The target is a DUF559 domain-containing protein from Bacteroidota.

Target sequence: MSDMFFGASAEIKRRAKELRKMLTPVEKVLWEVLRNRQLNELKLRRQHPISRFIVDFYCHEHQLIVEVDGEVHLDIDQKERDEGRTFELEELGLKVIRFTNKEVYSDLENVLRKIVSTCKDE

Starting binder sequence: MLSKKEQEKFLDDSHDLAERYFYKAKKEGNEKVVKLALKVADVIYDAIDAKDDEEFYKFYDKVRKLLKELKAQ

Here is the predicted structure of the unmutated complex.
């Protein structure tokens, strides 16, 4: 069953609104090609509150989360936190795909192809 | 002409309204209204992400029209 915020608290919604006022450099690169339904008419929402998380990009129609991971994947503790986050989001029925900063900067066409193909695999 | 503060308030109020219809319709099993409320939310996000006033007012008009349809349900 679809949901708008998957139980996100008022505090998480407020934080998401503040985050939407800012874009990291890598998120800006990706957003410029995602915004305004430019990619296959897909509507992506930036910094969308879901449960206890705020996700980088969310497509409601396809129940898809797109995350751009920073360079903080240098230690095992951060990797475990990311895996736990993914598990919780997938338990809500959401698909999660992740890209590194490098992939967005250096292989953007492939990033976009993966987003589109994930929506079509439904 | 709405100021930036007035634009933000309109979008916040519109989203709050769409959210109320969504959860009420979801509770009632009214899938038509659920889908319409989600469409309203998507267009509200279009307006939030508008690059300039011209694009904002395009989506502003759509939000107003869709909210009217939602209220008529």
């Amino acid at each position: 069953m679809s949901d708008m915020f998957f139980g996100a608290s008022a505090e998480i919604k407020r934080r998401a609104k503040e985050l939407r006022k800012m874009l990291t450099p890598v998120e800006k690169v990706l957003w410029e090609v995602l915004r305004n339904r430019q990619l296959n008419e897909l509507k992506l929402r930036r910094q969308h509150p879901i449960s206890r998380f705020i996700v980088d990009f969310y497509c409601h129609e396809h129940q898809l989360i797109v995350e751009v991971d920073g360079e903080v994947h240098l230690d095992i503790d951060q990797k475990e936190r990311d895996e736990g986050r993914t598990f919780e989001l997938e338990e809500l029925g959401l698909k999660v795909i992740r890209f590194t900063n490098k992939e967005v900067y250096s292989d953007l066409e492939n990033v976009l192809r993966k987003i589109v193909s994930t929506c079509k695999d439904e | 002409m709405l100021s930036k503060k007035e634009q933000e308030k309109f979008l916040d109020d519109s989203h709050d309204l769409a959210e109320r219809y969504f959860y009420k319709a979801k509770k009632e099993g009214n899938e038509k209204v659920v889908k319409l409320a989600l469409k309203v939310a998507d267009v509200i996000y279009d307006a939030i992400d508008a690059k300039d006033d011209e694009e904002f007012y395009k989506f502003y008009d759509k939000v107003r029209k869709l909210l009217k349809e939602l209220k008529a349900q």

All structures and effects on binding described here are computed predictions, not measurements.

## Variant 1: positions 8 and 26

E8->W + K26->M is predicted to be very harmful. In the starting design, the first reference, binder E8 forms a salt bridge with target K17, while binder K26 pairs with target D3 and hydrogen-bonds to the S2 backbone. Both charges are removed and the variant cannot be placed reliably, but neither mutation can be blamed individually.

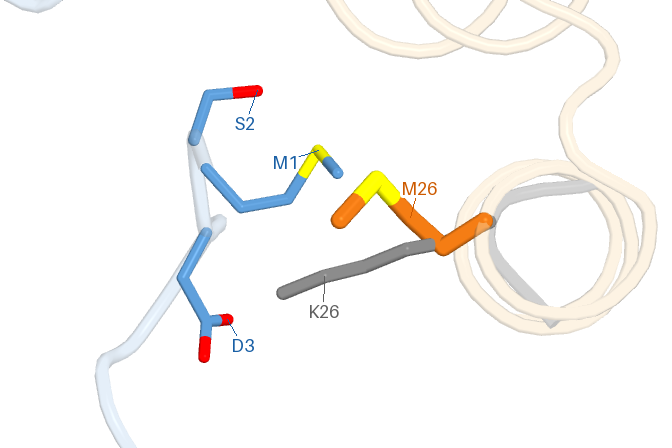
K26->M overlaid on the reference pose near target M1, S2 and D3, with the old side chain gray, the new one orange and target residues blue. Only one of the repeated predictions is pictured each time, with dashes for its possible hydrogen bonds; the discussion ignores those that don't recur across predictions.

## Variant 2: position 12

With D12->Y, predicted affinity rises. The aspartate's salt bridge to target K17 gives way to a ring that lies against that lysine and hydrogen-bonds to target R20. The long stem of a lysine offers nonpolar surface, which may suit a ring better than a short acid. This variant becomes the reference.

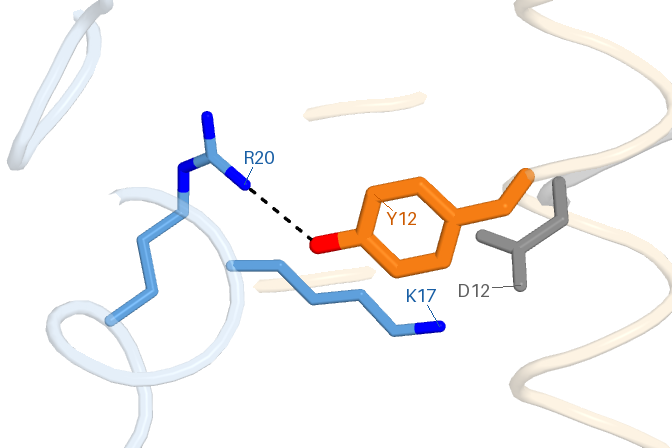
D12->Y beside target K17 and R20.

## Variant 3: position 12

Y12->I lowers predicted affinity sharply. No dependable binding mode remains to inspect, but a short, branched side chain probably cannot cover target K17 as tyrosine does, and it cannot hydrogen-bond to R20. Hydrophobicity alone seems insufficient.

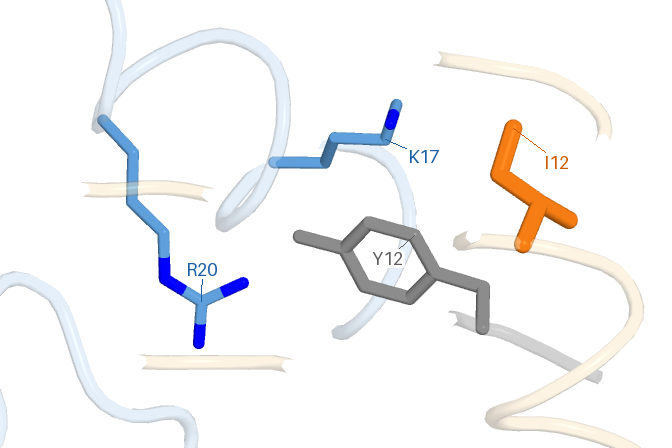
Y12->I beside target K17 and R20.

## Variant 4: positions 12 and 41

Y12->W + A41->G is predicted to be helpful. Tryptophan still rests on target K17, though the hydrogen bond to R20 is lost, and position 41 only grazes the target before and after. Elsewhere, binder D49 gains a salt bridge to target R20, and binder Y23 a hydrogen bond to the target F5 backbone. The broader ring may contribute, but the mutations are not tested apart. Both enter the reference.

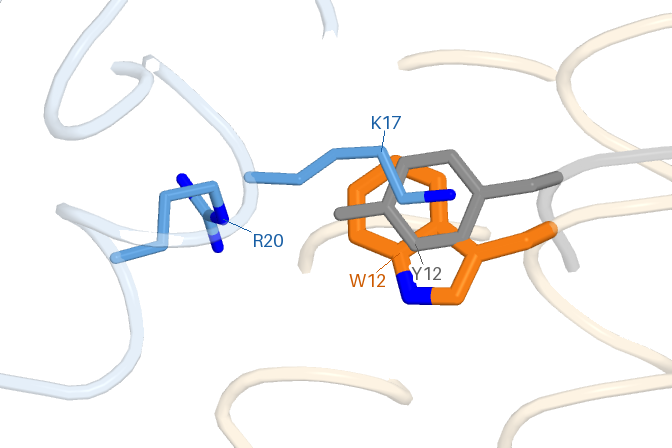
Y12->W next to target K17 and R20.

## Variant 5: position 50

Predicted affinity falls steeply with A50->Q. This loop alanine only brushes target R35. Glutamine adds a hydrogen bond to target N36, but binder K51 and E55 both lose their contacts with R35, suggesting that the larger residue disturbs more than it adds.

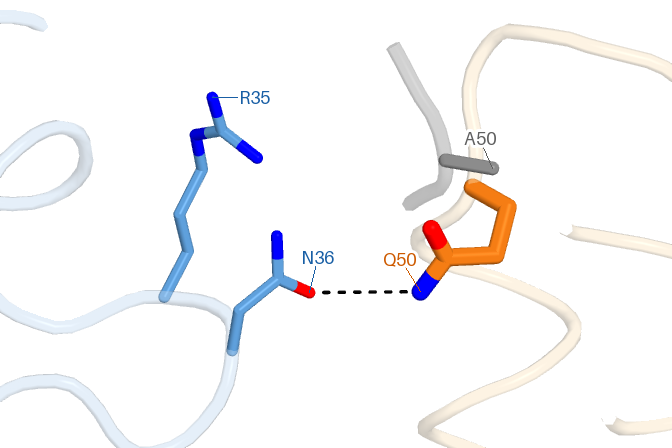
A50->Q near target R35 and N36.

## Variant 6: positions 23 and 55

Y23->M + E55->Q is predicted to do substantial harm, leaving the binder's placement uncertain. In the reference, binder Y23 hydrogen-bonds to target D3 and the F5 backbone, and binder E55 forms a salt bridge with target R35. Methionine lacks the hydroxyl and glutamine the charge, so either loss could matter.

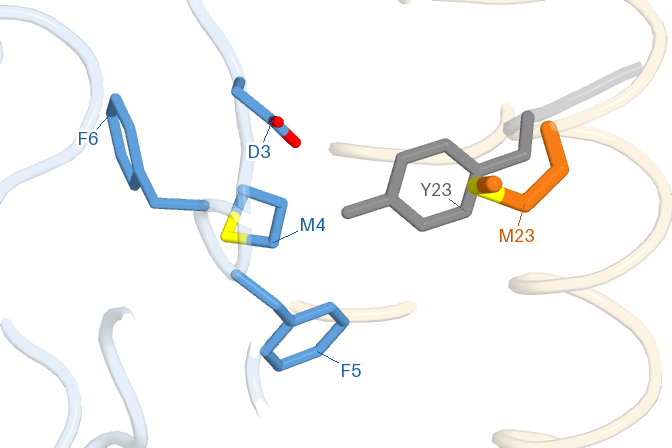
Y23->M overlaid on the reference pose near target D3, M4, F5 and F6.

## Variant 7: position 42

D42->S causes a large drop in predicted affinity, and no convincing complex emerges. The aspartate, on the binder's second helix, sits against target K43 and pairs with R45. A small, neutral serine presumably leaves this basic patch without its counter-charge.

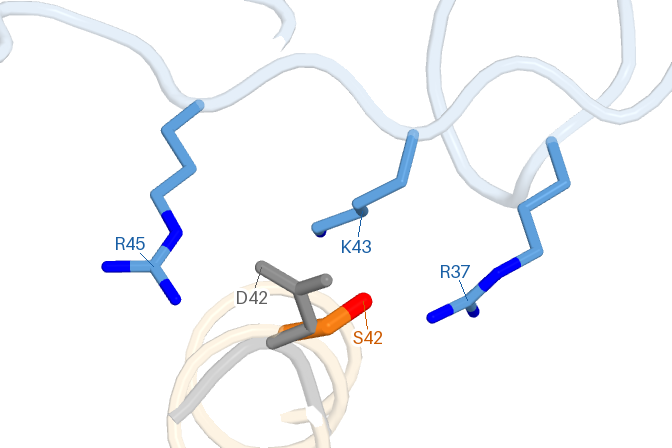
D42->S overlaid on the reference pose near target R37, K43 and R45.

## Variant 8: positions 42 and 51

D42->E + K51->I is predicted to be strongly harmful. Glutamate keeps the charge that pairs with target R45 but extends it farther, while isoleucine cannot reproduce binder K51's salt bridge to target E32. With the pose unresolved, the cost of the longer acid cannot be separated from that of the missing lysine.

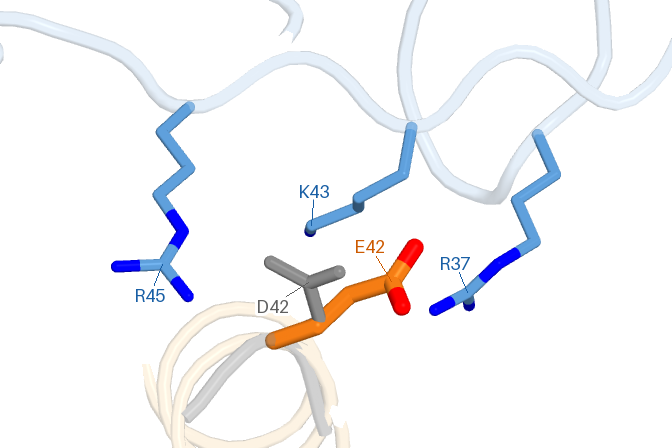
D42->E overlaid on the reference pose near target R37, K43 and R45.

## Variant 9: position 49

For D49->E, predicted affinity falls markedly. The aspartate bridges target R20 and R46 while lying against W31. Glutamate carries the same charge yet yields no reliable pose, which suggests that this site has little tolerance for an extra methylene.

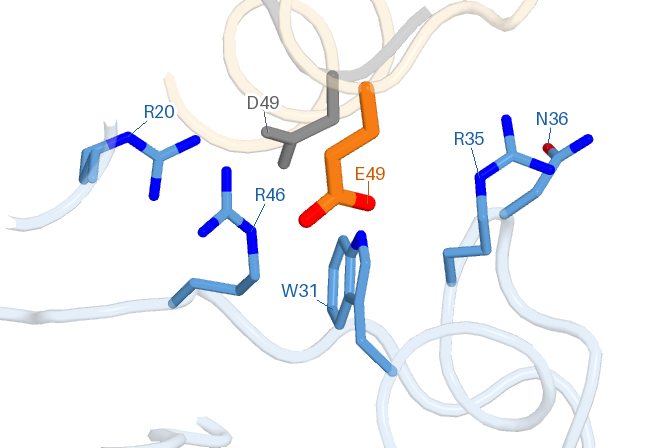
D49->E overlaid on the reference pose near target R20, W31 and R46.

## Variant 10: position 26

K26->Y is predicted to be very damaging. In the current reference the lysine simply leans on target D3, and with tyrosine the binding mode becomes uncertain. A flexible cation plausibly suits this acidic neighbor better than a bulky ring, although that modest contact hardly explains the size of the loss.

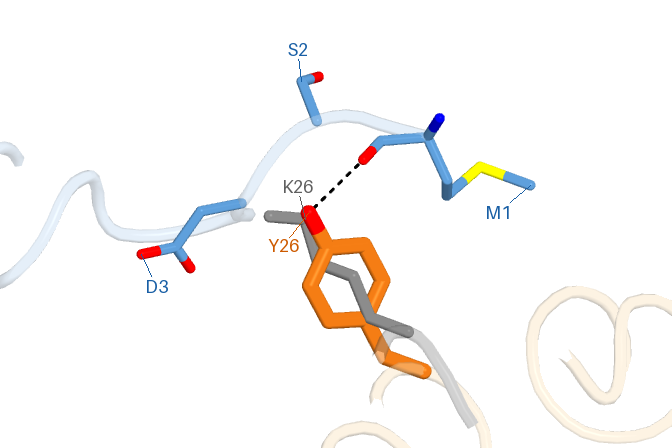
K26->Y beside target M1, S2 and D3.

## Variant 11: position 22

F22->K sends predicted affinity far below that of the reference. The phenylalanine, on the binder's first helix, makes a nonpolar contact with target M4. Lysine puts a charge in its place, a likely reason why the model finds no trustworthy arrangement.

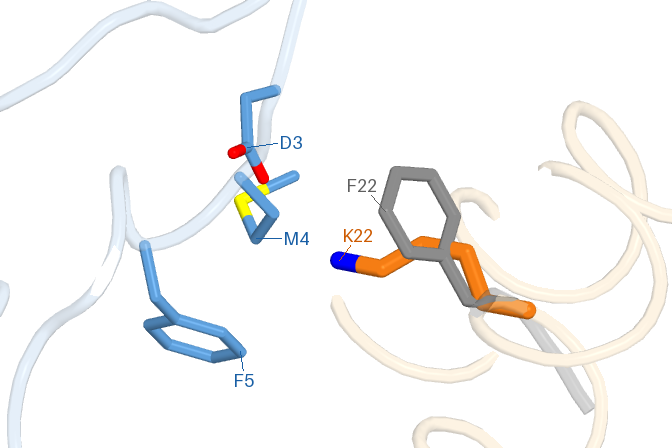
F22->K overlaid on the reference pose near target D3, M4 and F5.

## Variant 12: positions 51 and 55

K51->R + E55->R is predicted to be harmful. Arginine at 51 preserves the salt bridge to target E32 and the contact with R35. At 55, however, attraction to target R35 turns into a close meeting of positive charges. That reversal is the likelier cause, though it is not isolated.

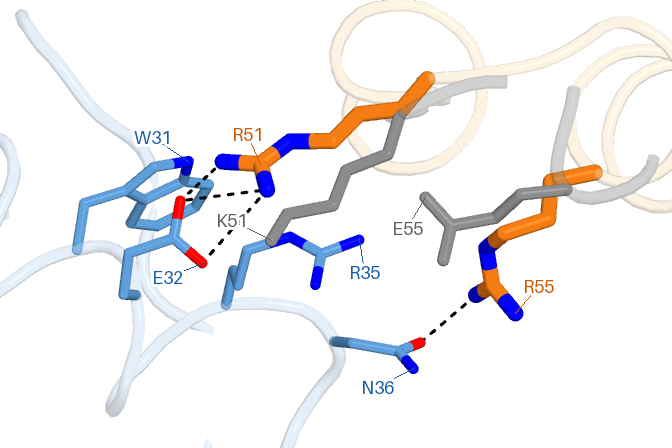
K51->R + E55->R near target W31, E32, R35 and N36.

## Variant 13: positions 19 and 42

With E19->D + D42->R, predicted affinity plunges and the docking is unresolved. Binder E19 lies against target F5 and pairs with K13, which a shorter acid may struggle to reach. Arginine at 42 replaces the partner of target R45 with a like charge. Either change could be responsible.

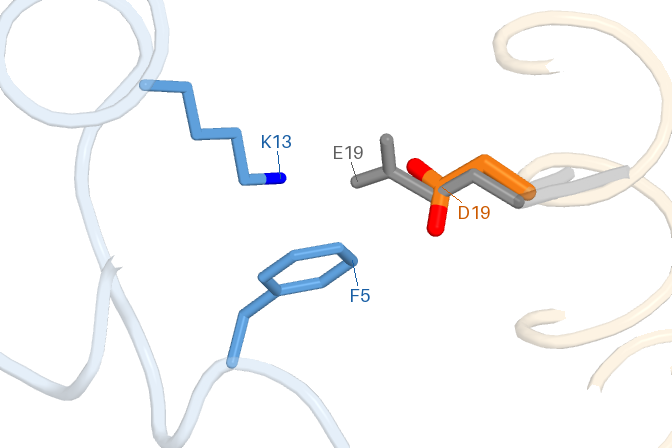
E19->D overlaid on the reference pose near target F5 and K13.

## Variant 14: positions 45 and 59

The pair Y45->N + F59->R is predicted to be severely harmful, with no credible pose. Binder Y45 lies against target R20 and R45, offering a flat face that asparagine cannot match. Binder F59 has only marginal contact with target N36, but a charge there might unsettle the binder's own fold. Their contributions remain unseparated.

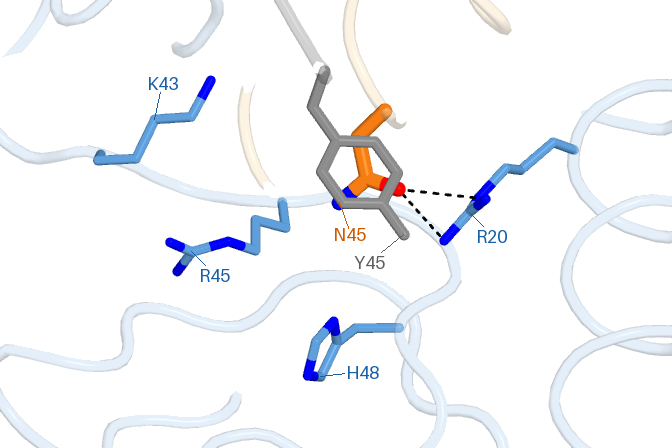
Y45->N near target R20, K43, R45 and H48.

## Variant 15: position 38

Predicted affinity rises with L38->Q. Leucine contacts target M4 and H60 and has a backbone hydrogen bond to target R45. Glutamine gives up M4, keeps the other contacts and adds a side-chain hydrogen bond to R45, while binder E19 and Y23 now touch M4. An amide seems well suited to this polar spot, and the variant becomes the reference.

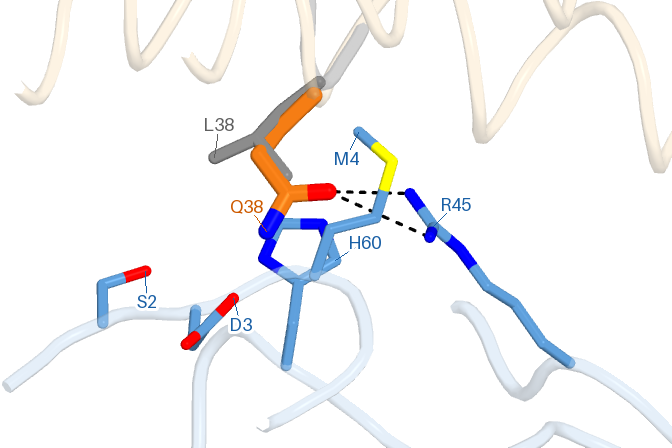
L38->Q near target M4, R45 and H60.

## Variant 16: position 46

D46->H is predicted to weaken binding greatly. The aspartate forms salt bridges with both target R37 and K43. A larger, mostly neutral histidine can replace neither, which probably explains why the complex is no longer well defined.

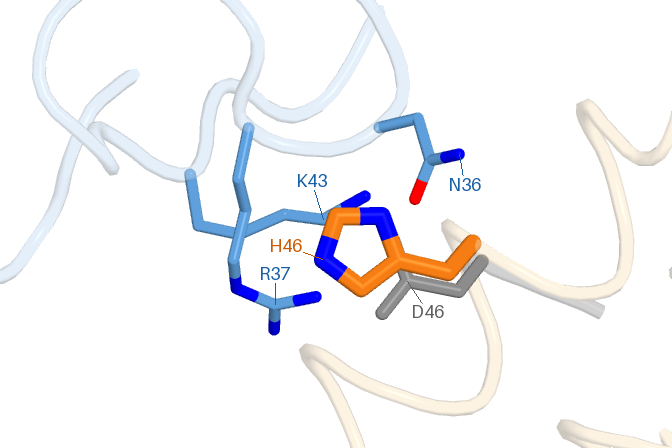
D46->H overlaid on the reference pose near target N36, R37 and K43.

## Variant 17: positions 26 and 38

Under K26->M + Q38->H, predicted affinity falls. Histidine keeps the hydrogen bonds to target R45 and the contact with H60. Methionine touches target M1 but forfeits the lysine's bonds to D3 and the S2 backbone, and binder E19 and Y23 lose contact with target M4. The contacts point toward position 26, without excluding a cost from histidine.

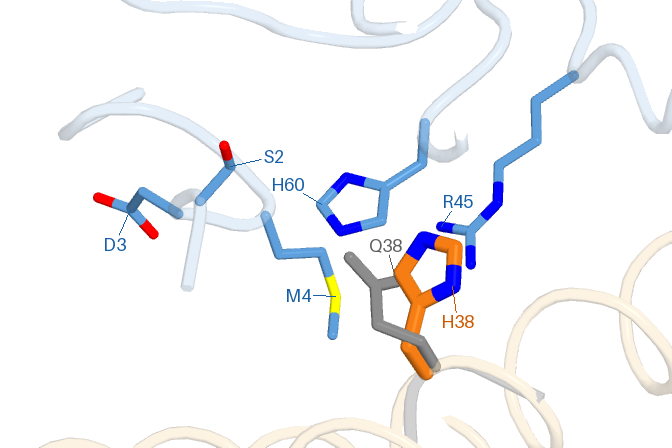
Q38->H near target M4, R45 and H60.

## Variant 18: positions 23 and 55

Y23->W + E55->R is predicted to be highly detrimental, and the pose is left in doubt. Tryptophan is bulkier than tyrosine and lacks its hydroxyl for bonding to target D3. Arginine at 55 removes the acid that engages target R35 and N36. Variant 12 retains a pose with that arginine, hinting that tryptophan adds to the damage.

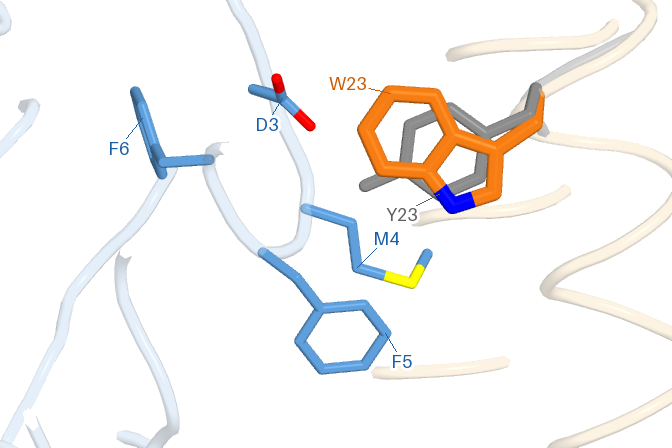
Y23->W overlaid on the reference pose near target D3, M4, F5 and F6.

## Variant 19: positions 19 and 23

E19->R + Y23->L brings a steep fall in predicted affinity. Arginine reverses the charge facing target K13, and leucine cannot make tyrosine's hydrogen bonds to target D3 and the F5 backbone. No secure placement is found, and either mutation may account for this.

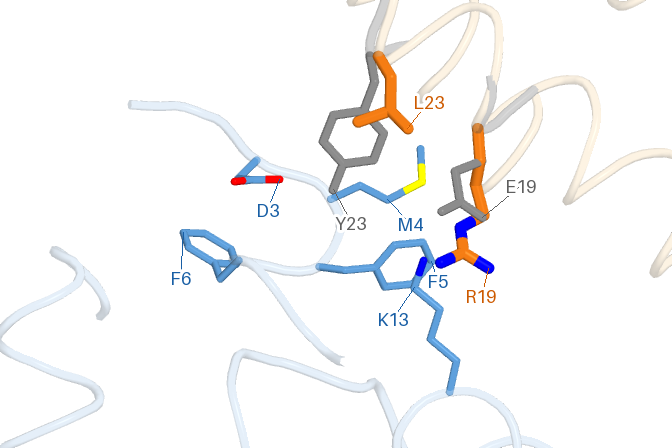
E19->R + Y23->L overlaid on the reference pose near target D3, M4, F5 and K13.

## What the predictions favor

The best design is variant 15, which carries D12->W + L38->Q + A41->G relative to the start and is predicted to bind much more strongly.

Final binder sequence: MLSKKEQEKFLWDSHDLAERYFYKAKKEGNEKVVKLAQKVGDVIYDAIDAKDDEEFYKFYDKVRKLLKELKAQ

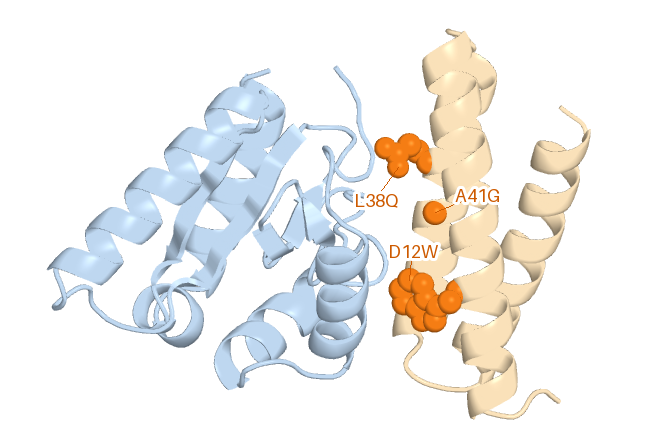
The final complex, with the target pale blue, the binder pale orange and side chains that differ from the start as orange spheres.

The predictions favor a binder that meets this largely basic surface with well-placed acids. Aspartates at binder positions 42, 46 and 49 engage target R45, R37 and K43, and R20 and R46, respectively, and each is sensitive to single substitution. Binder E19 and E55 pair with target K13 and R35, though they are tested only in combinations.

Aromatic rings are favored at binder position 12, over target K17 and R20, and at 22, against target M4. Tyrosines at 23 and 45 also appear worth keeping, the first for its bonds to the target's N-terminal loop and the second for its contact with target arginines. Position 38 favors glutamine beside target R45, position 26 a lysine beside target D3, and position 50 a small residue.

The changes to avoid are removing or reversing those acidic charges, lengthening the acid at 49, replacing the rings at 12 or 22 with branched or charged side chains, and gaining one hydrogen bond at the expense of neighboring contacts.